# Editing a nanobody against a thiol-specific antioxidant protein

The target was an alkyl hydroperoxide reductase subunit C/thiol-specific antioxidant domain-containing protein.

Target sequence: MIRLFVIATVLWLAAFSCHGQEKVEYKTYVEVGQTLPMTVFGDIQGLQIVLTDSSNNKLLVLFATWCHDSQRAMKAIMASHLATQTNIDIIGIGREESVESLKNFAAEYQLNFPLVADTDRSIYAQFANAGVPRLILIDGNNTIVKTIIAENEQPLAQVQWH

Starting nanobody, numbered sequentially along the chain: QVQLVESGGGLVQAGGSLRLSCVVSGSVSDVKAMGWYRQAPGKQRELVAAITIGGTTNYVDSVKGRFTISKDNAKKTVYLQMNSLKPEDTADYFCNLKPMYNNYPDVWGQGTQVTVSS

Modelled complex:
Amino acid sequence: MIRLFVIATVLWLAAFSCHGQEKVEYKTYVEVGQTLPMTVFGDIQGLQIVLTDSSNNKLLVLFATWCHDSQRAMKAIMASHLATQTNIDIIGIGREESVESLKNFAAEYQLNFPLVADTDRSIYAQFANAGVPRLILIDGNNTIVKTIIAENEQPLAQVQWH
Amino acid sequence: QVQLVESGGGLVQAGGSLRLSCVVSGSVSDVKAMGWYRQAPGKQRELVAAITIGGTTNYVDSVKGRFTISKDNAKKTVYLQMNSLKPEDTADYFCNLKPMYNNYPDVWGQGTQVTVSS
């Protein structure tokens, strides 16, 4: 009786991780000082986003809707000064997400920035091998200034462009 | 298309209160935030307060604790409650709508004057 209860509890806990129980060493394929490998995106509304058209600082959020750490990061963004800040462009990239799942997520989290459906993972794969959420900080010259693996309780703690 | 009409400005004695209203007309979609800016004579326009559709607010430090931004979605109206007014709050106050996409221009109201006498 106690053995069956413990086994069931362990299985349930393992199912809630953003990465399950995989032990993949995280790699980041972009470096500080590098220009972005991709600057043009089609968003879930059918509009084109061209990062090089803006001199604002940018925050690129690589995420998955089912991932608790990604959900926490999105809640933190929307509760922070970033939600109302006019001189920072925020874009969310939904790794392996559909347009419909991202529309539902944006409505649920009341997101106020564009989302891009990276359905085939081809955008995410230019930045990293595994792990969400990832935060990529980009300056007004479209140069990467910081990359963050934001899997903790304070996902915005290192979000500063200088 | 989208128009913002402010009201509620006027002359008030220091320590007094005013409530500004901004009525939104037209079709509104894909909004990052709405807010209030102010411009005193000879100064640049500055953010006072902003609010998102989810109700997250932001204030310039000089008005924190004295000003409150709020909204009424049914009336398509954004408010600025201004308490403990000071002479340095004297300015033309503008309602603003910030689009979600940075290649679209902000929408501005025509402004409402607030004058705080000492």

All structures and changes in binding were predicted by computation, and none was checked by measurement.

## V31I

Binder Val31, in CDR1, only grazed target Asn112. After V31I, the binder was predicted to hold the target more tightly than the starting design did, and the edit was kept. Ile31 made the same faint contact, so the contacts did not explain the gain.

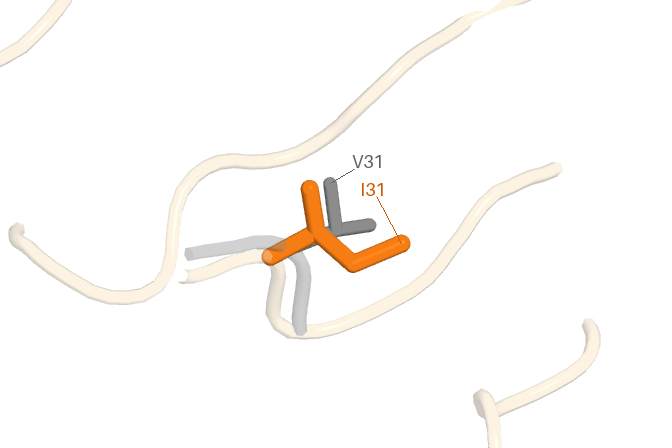
V31I is shown with the old side chain gray and the new one orange; target residues, blue in other close-ups, were too distant to draw. Each close-up shows one of several predicted models, with close polar atoms joined by dashes; the description keeps to bonds found in a majority of the models.

## A50G, G54R and Y104F

Binder Ala50 rested against target Thr84, while binder Gly54 and Tyr104 brushed target Gln110 and Leu47, respectively. The predicted effect on binding was strongly negative, and the edits were dropped. The variant could not be placed reliably on the target. Arginine may have crowded the space around position 54, but no edit could be singled out.

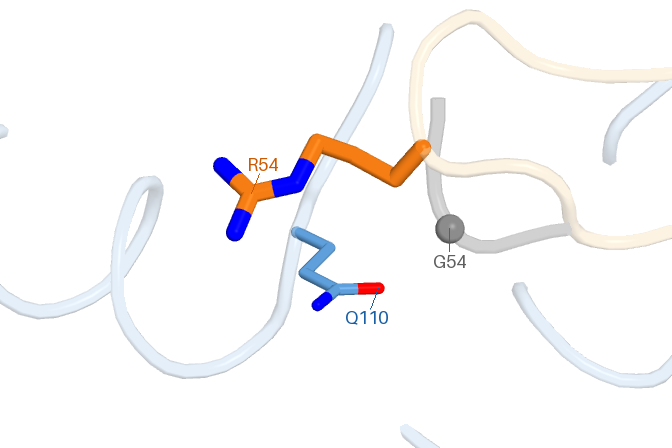
G54R is shown beside target Gln110.

## T56V, Y101W and Y104F

Binder Thr56 hydrogen-bonded to the backbone of target Met78 and touched Ala83. Binder Tyr101 hydrogen-bonded to target Asp43 and lay against Asp43, Leu47 and Pro114, while binder Tyr104 skimmed Leu47. Modelling suggested that the edits greatly hindered recognition, and they were discarded.

Both hydrogen bonds disappeared. Val56 only grazed target Met78 and Thr84, Trp101 lay against target Ile49, Leu51, Asp89 and Pro114, and Phe104 had no lasting contact. Losing the hydroxyls at 56 and 101 was a plausible cause.

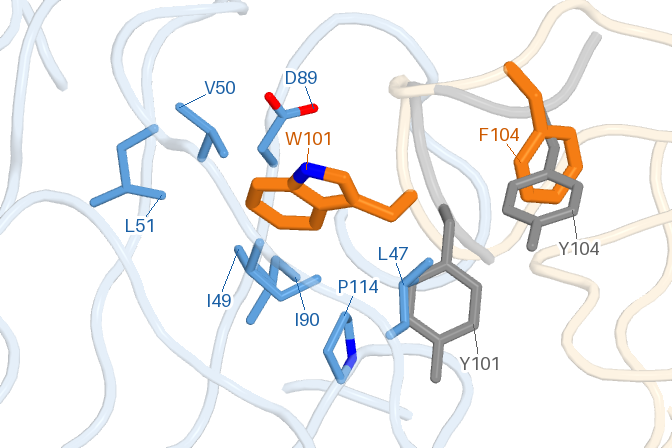
Y101W and Y104F are shown with target residues including Leu47, Ile49, Leu51, Asp89 and Pro114.

## A50S, Y101W and N102Y

Binder Ala50 touched target Thr84, and binder Tyr101 and Asn102 hydrogen-bonded to target Asp43 and Asp89, respectively. On this prediction, the edits would have made binding much weaker, so they were not kept. No dependable binding geometry emerged, perhaps because the larger rings disrupted CDR3's pairing with those aspartates.

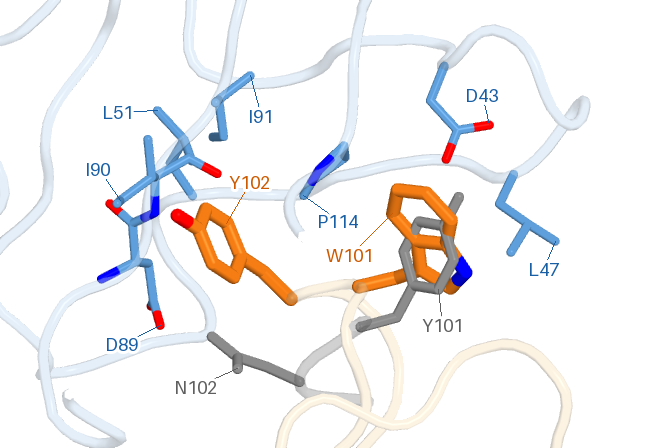
N102Y and Y101W are shown with target residues including Asp43, Leu47, Asp89 and Pro114.

## K98A

Binder Lys98, in CDR3, lay against target Thr86. After K98A, the binder was expected to hold on far more loosely than the best design so far, and lysine stayed. The variant's placement was uncertain. Alanine was probably too short to replace lysine's packing, although the lost charge may also have mattered.

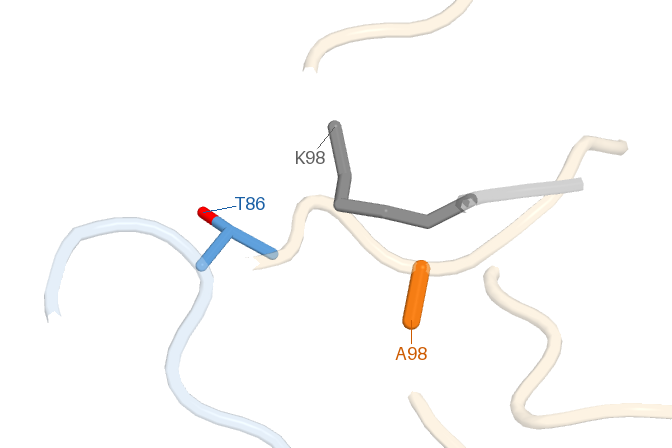
K98A is shown near target Thr86, with the variant laid onto the earlier design's pose.

## A33L

Binder Ala33, in CDR1, had no consistent contact with the target. The computed effect of A33L on binding was positive, and the edit was carried forward.

Leu33 reached target Thr84, and binder Ile53 settled against target Gln110. In exchange, binder Lys32 lost a hydrogen bond to the target's Gln85 backbone, and binder Ala50 and Thr56 lost their packing against target Thr84 and Ala83. The longer nonpolar side chain apparently covered this helical patch well enough to outweigh those losses.

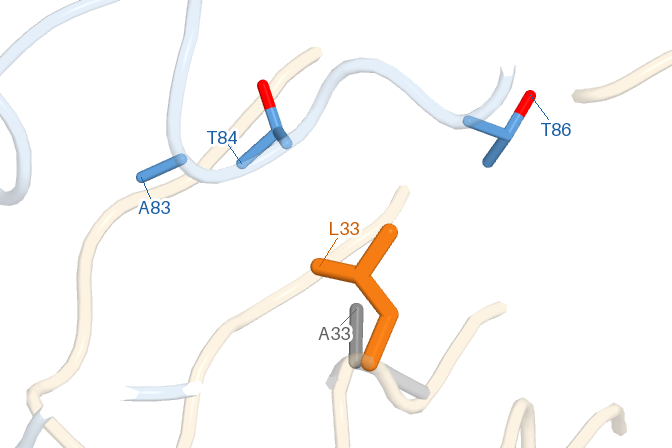
A33L is shown with target Ala83, Thr84 and Thr86.

## Y101V

Binder Tyr101 hydrogen-bonded to target Asp43 and also leaned on Leu47 and Pro114. The model suggested that Y101V hindered recognition, so tyrosine was retained.

Val101 packed against target Leu47, Ile49 and Pro114 but could not bond to Asp43, and binder Met100 lost contact with Pro114. New contacts, including a hydrogen bond from binder Asn102 to target Ser54, did not appear to compensate. The site seemed to favor a ring bearing a hydroxyl over nonpolar packing alone.

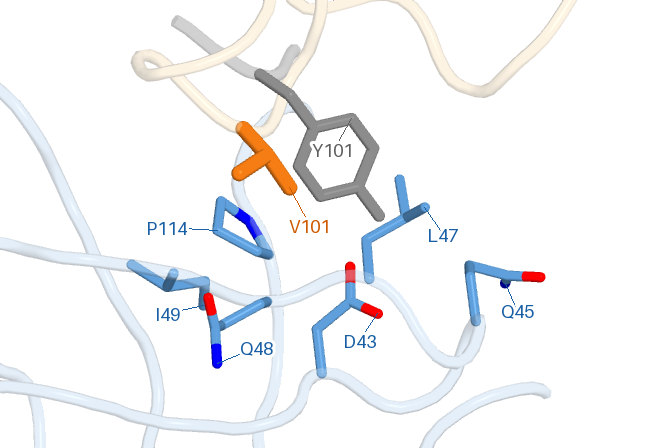
Y101V is shown with target residues including Asp43, Leu47, Ile49 and Pro114.

## S29T, D30N and Y104R

Binder Ser29 had no stable target contact, while binder Asp30 and Tyr104 lightly touched target Gln45 and Leu47. As predicted here, the edits would have left binding about the same, and they were not adopted. The new residues were equally peripheral, which probably explained why even changes of charge were tolerated.

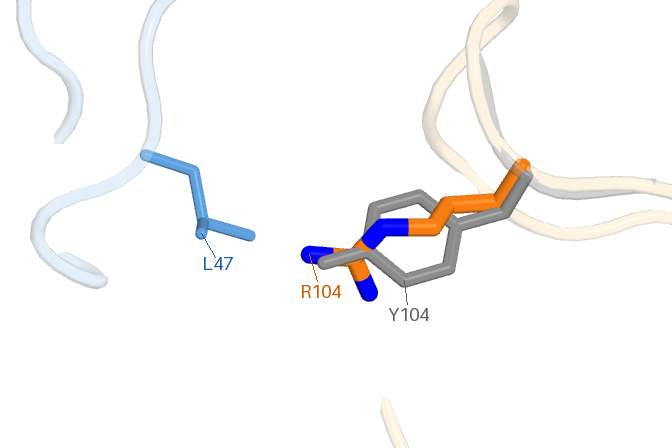
Y104R is shown beside target Leu47.

## N58T, N103K and Y104I

Binder Asn58 sat against target Thr84, binder Asn103 had no steady partner, and binder Tyr104 grazed target Leu47. After these edits, the binder was predicted to grip more tightly than the best design so far, and all three were kept.

Thr58 and Ile104 preserved the old contacts, while Lys103 gained a hydrogen bond to the backbone of target Gln48. Binder Lys32 regained its bond to target Gln85, and binder Tyr101 added packing against target Ile49. The reach of Lys103 offered one explanation, but its contribution was not isolated.

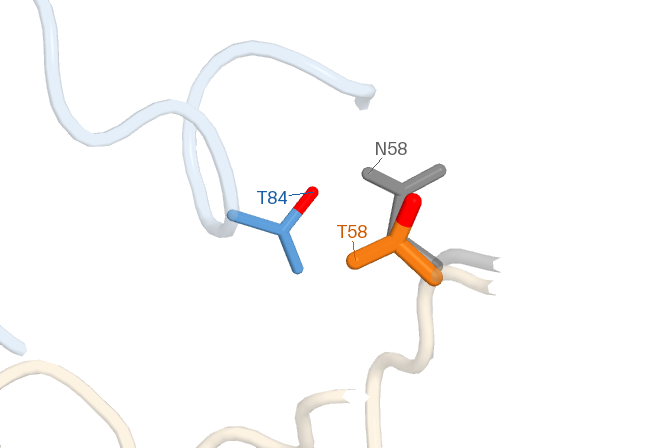
N58T is shown beside target Thr84.

## K32Y

Binder Lys32 hydrogen-bonded to the backbone of target Gln85 and, through its own backbone, to target Asn112. The modelled effect of K32Y was strongly negative, and the edit was rejected. No trustworthy arrangement of the complex was found. A rigid ring probably could not follow lysine's flexible path to the target backbone.

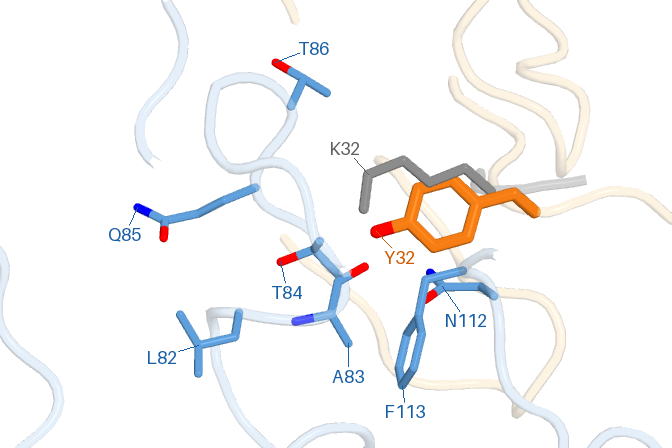
K32Y is laid onto the earlier design's pose, with target residues including Gln85, Thr86 and Asn112.

## G54S

Binder Gly54, in CDR2, made only glancing contact with target Gln110. Modelling suggested that G54S left recognition essentially unaffected, and glycine stayed. Ser54 packed against Gln110, so a small side chain seemed to fit without clear benefit.

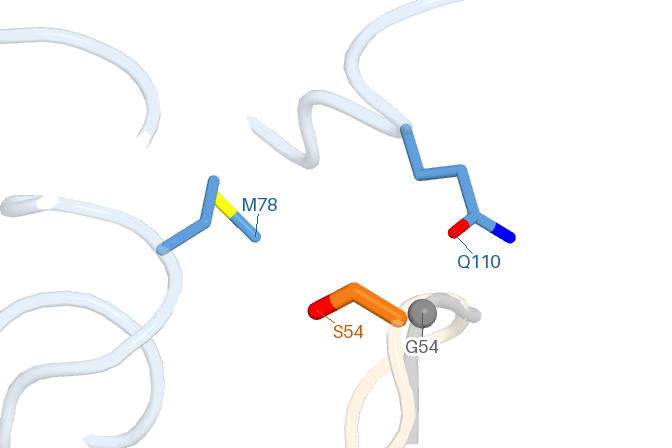
G54S is shown with target Met78 and Gln110.

## D30N, L33N and I53S

Binder Asp30, Leu33 and Ile53 lay against target Gln45, Thr84 and Gln110, respectively. On this prediction, the edits would have weakened binding greatly, and they were dropped. The model gave no reliable placement. D30N had been tolerated in an earlier combination, so replacing the two nonpolar side chains was the likelier, though unproven, cause.

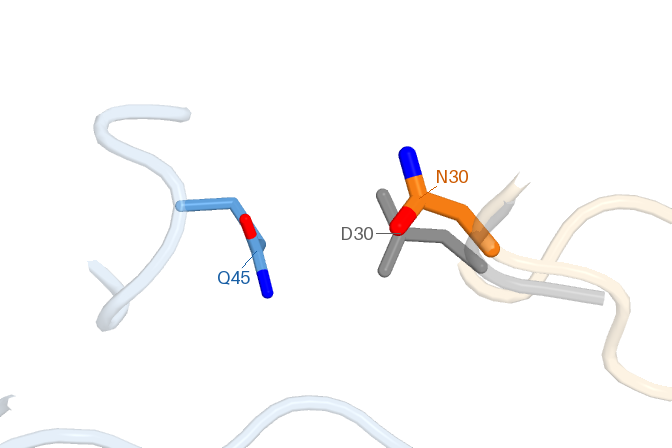
D30N is shown near target Gln45, with the variant laid onto the earlier design's pose.

## I53Q

Binder Ile53 rested on target Gln110. After I53Q, the binder was expected to hold on about as tightly as the best design so far, which remained unchanged. Gln53 only brushed Gln110, suggesting that close packing here contributed little.

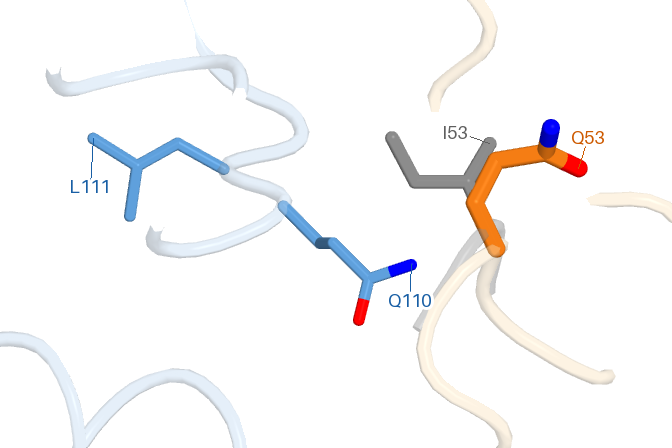
I53Q is shown with target Gln110 and Leu111.

## G54L

Binder Gly54 scarcely reached target Gln110. The computed effect of G54L was strongly negative, and it was discarded.

Leu54 packed against target Met78 and Gln110, and binder Thr56 against target Thr84, but binder Tyr101 lost contact with target Ile49. Since serine had been tolerated, leucine's bulk may have strained the loop or shifted the binder.

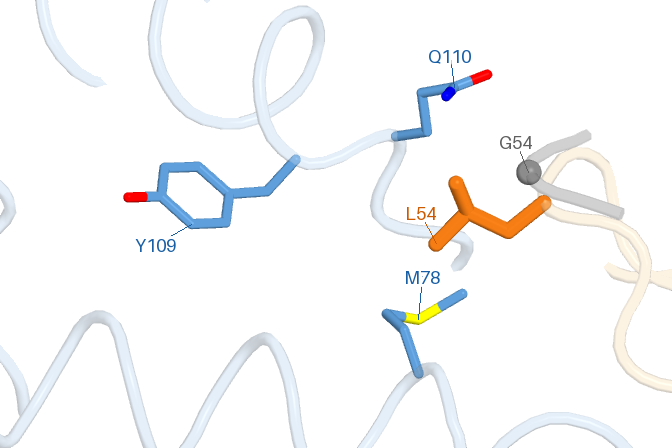
G54L is shown with target Met78, Tyr109 and Gln110.

## I53V

Binder Ile53 packed against target Gln110. The model suggested that I53V made little difference to recognition, and isoleucine was retained. The shorter Val53 merely skimmed Gln110, again implying that this packing was dispensable.

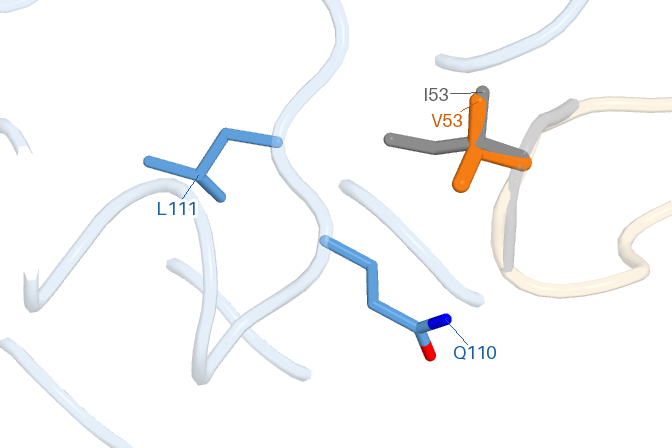
I53V is shown with target Gln110 and Leu111.

## K32T

Binder Lys32 linked target Gln85 and Asn112 through hydrogen bonds. On this prediction, K32T would have made binding much weaker, so lysine stayed. The variant's position on the target was unresolved. Together with K32Y, this suggested that a hydroxyl-bearing side chain could not replace lysine's flexible reach or positive charge.

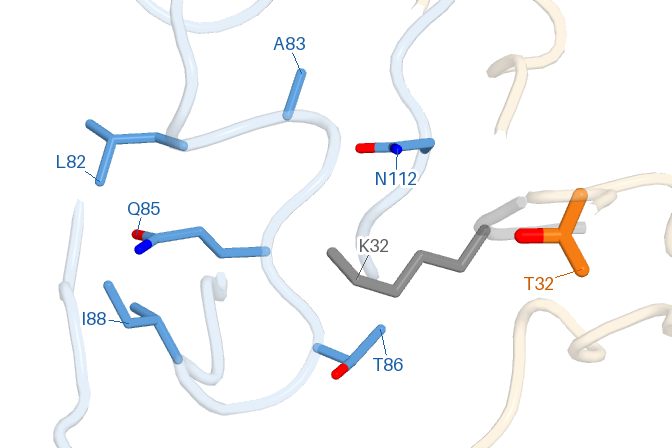
K32T is laid onto the earlier design's pose, with target residues including Leu82, Gln85 and Asn112.

## V31I, A33L, N58T, N103K and Y104I together

The best design overall carried these five edits. It was predicted to bind far better than the starting nanobody, and its interface was modelled with confidence.

Final sequence: QVQLVESGGGLVQAGGSLRLSCVVSGSVSDIKLMGWYRQAPGKQRELVAAITIGGTTTYVDSVKGRFTISKDNAKKTVYLQMNSLKPEDTADYFCNLKPMYNKIPDVWGQGTQVTVSS

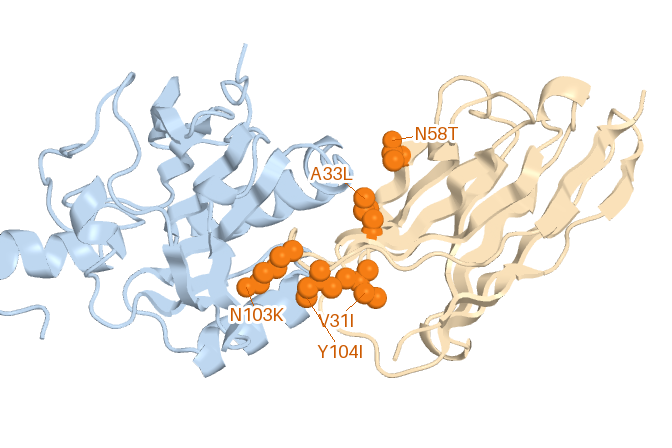
The final complex is shown with the target pale blue, the binder pale orange and the side chains that differ from the start as orange spheres.

## What the target favored in a binder

The predictions favored long, flexible lysines at binder positions 32 and 98, against the target's Gln85 backbone and Thr86, and a nonpolar leucine at 33, against target Thr84. At 101 they favored tyrosine, which bonded to target Asp43 while covering Leu47, Ile49 and Pro114. Isoleucine at 31 helped for unclear reasons, and binder Thr58, Lys103 and Ile104 were supported only as a set.

Binder Thr56 and Asn102 supplied hydrogen bonds to the target's Met78 backbone and Asp89, and binder Met100 covered target Asn112, Phe113 and Pro114, although none of the three was edited alone. Binder positions 29, 53 and 104 appeared more forgiving.

The predictions favored keeping position 54 small, as glycine or serine. They argued against bulk there, against replacing Lys32 or Lys98, and against trading the hydrogen bond of Tyr101 for nonpolar contact alone.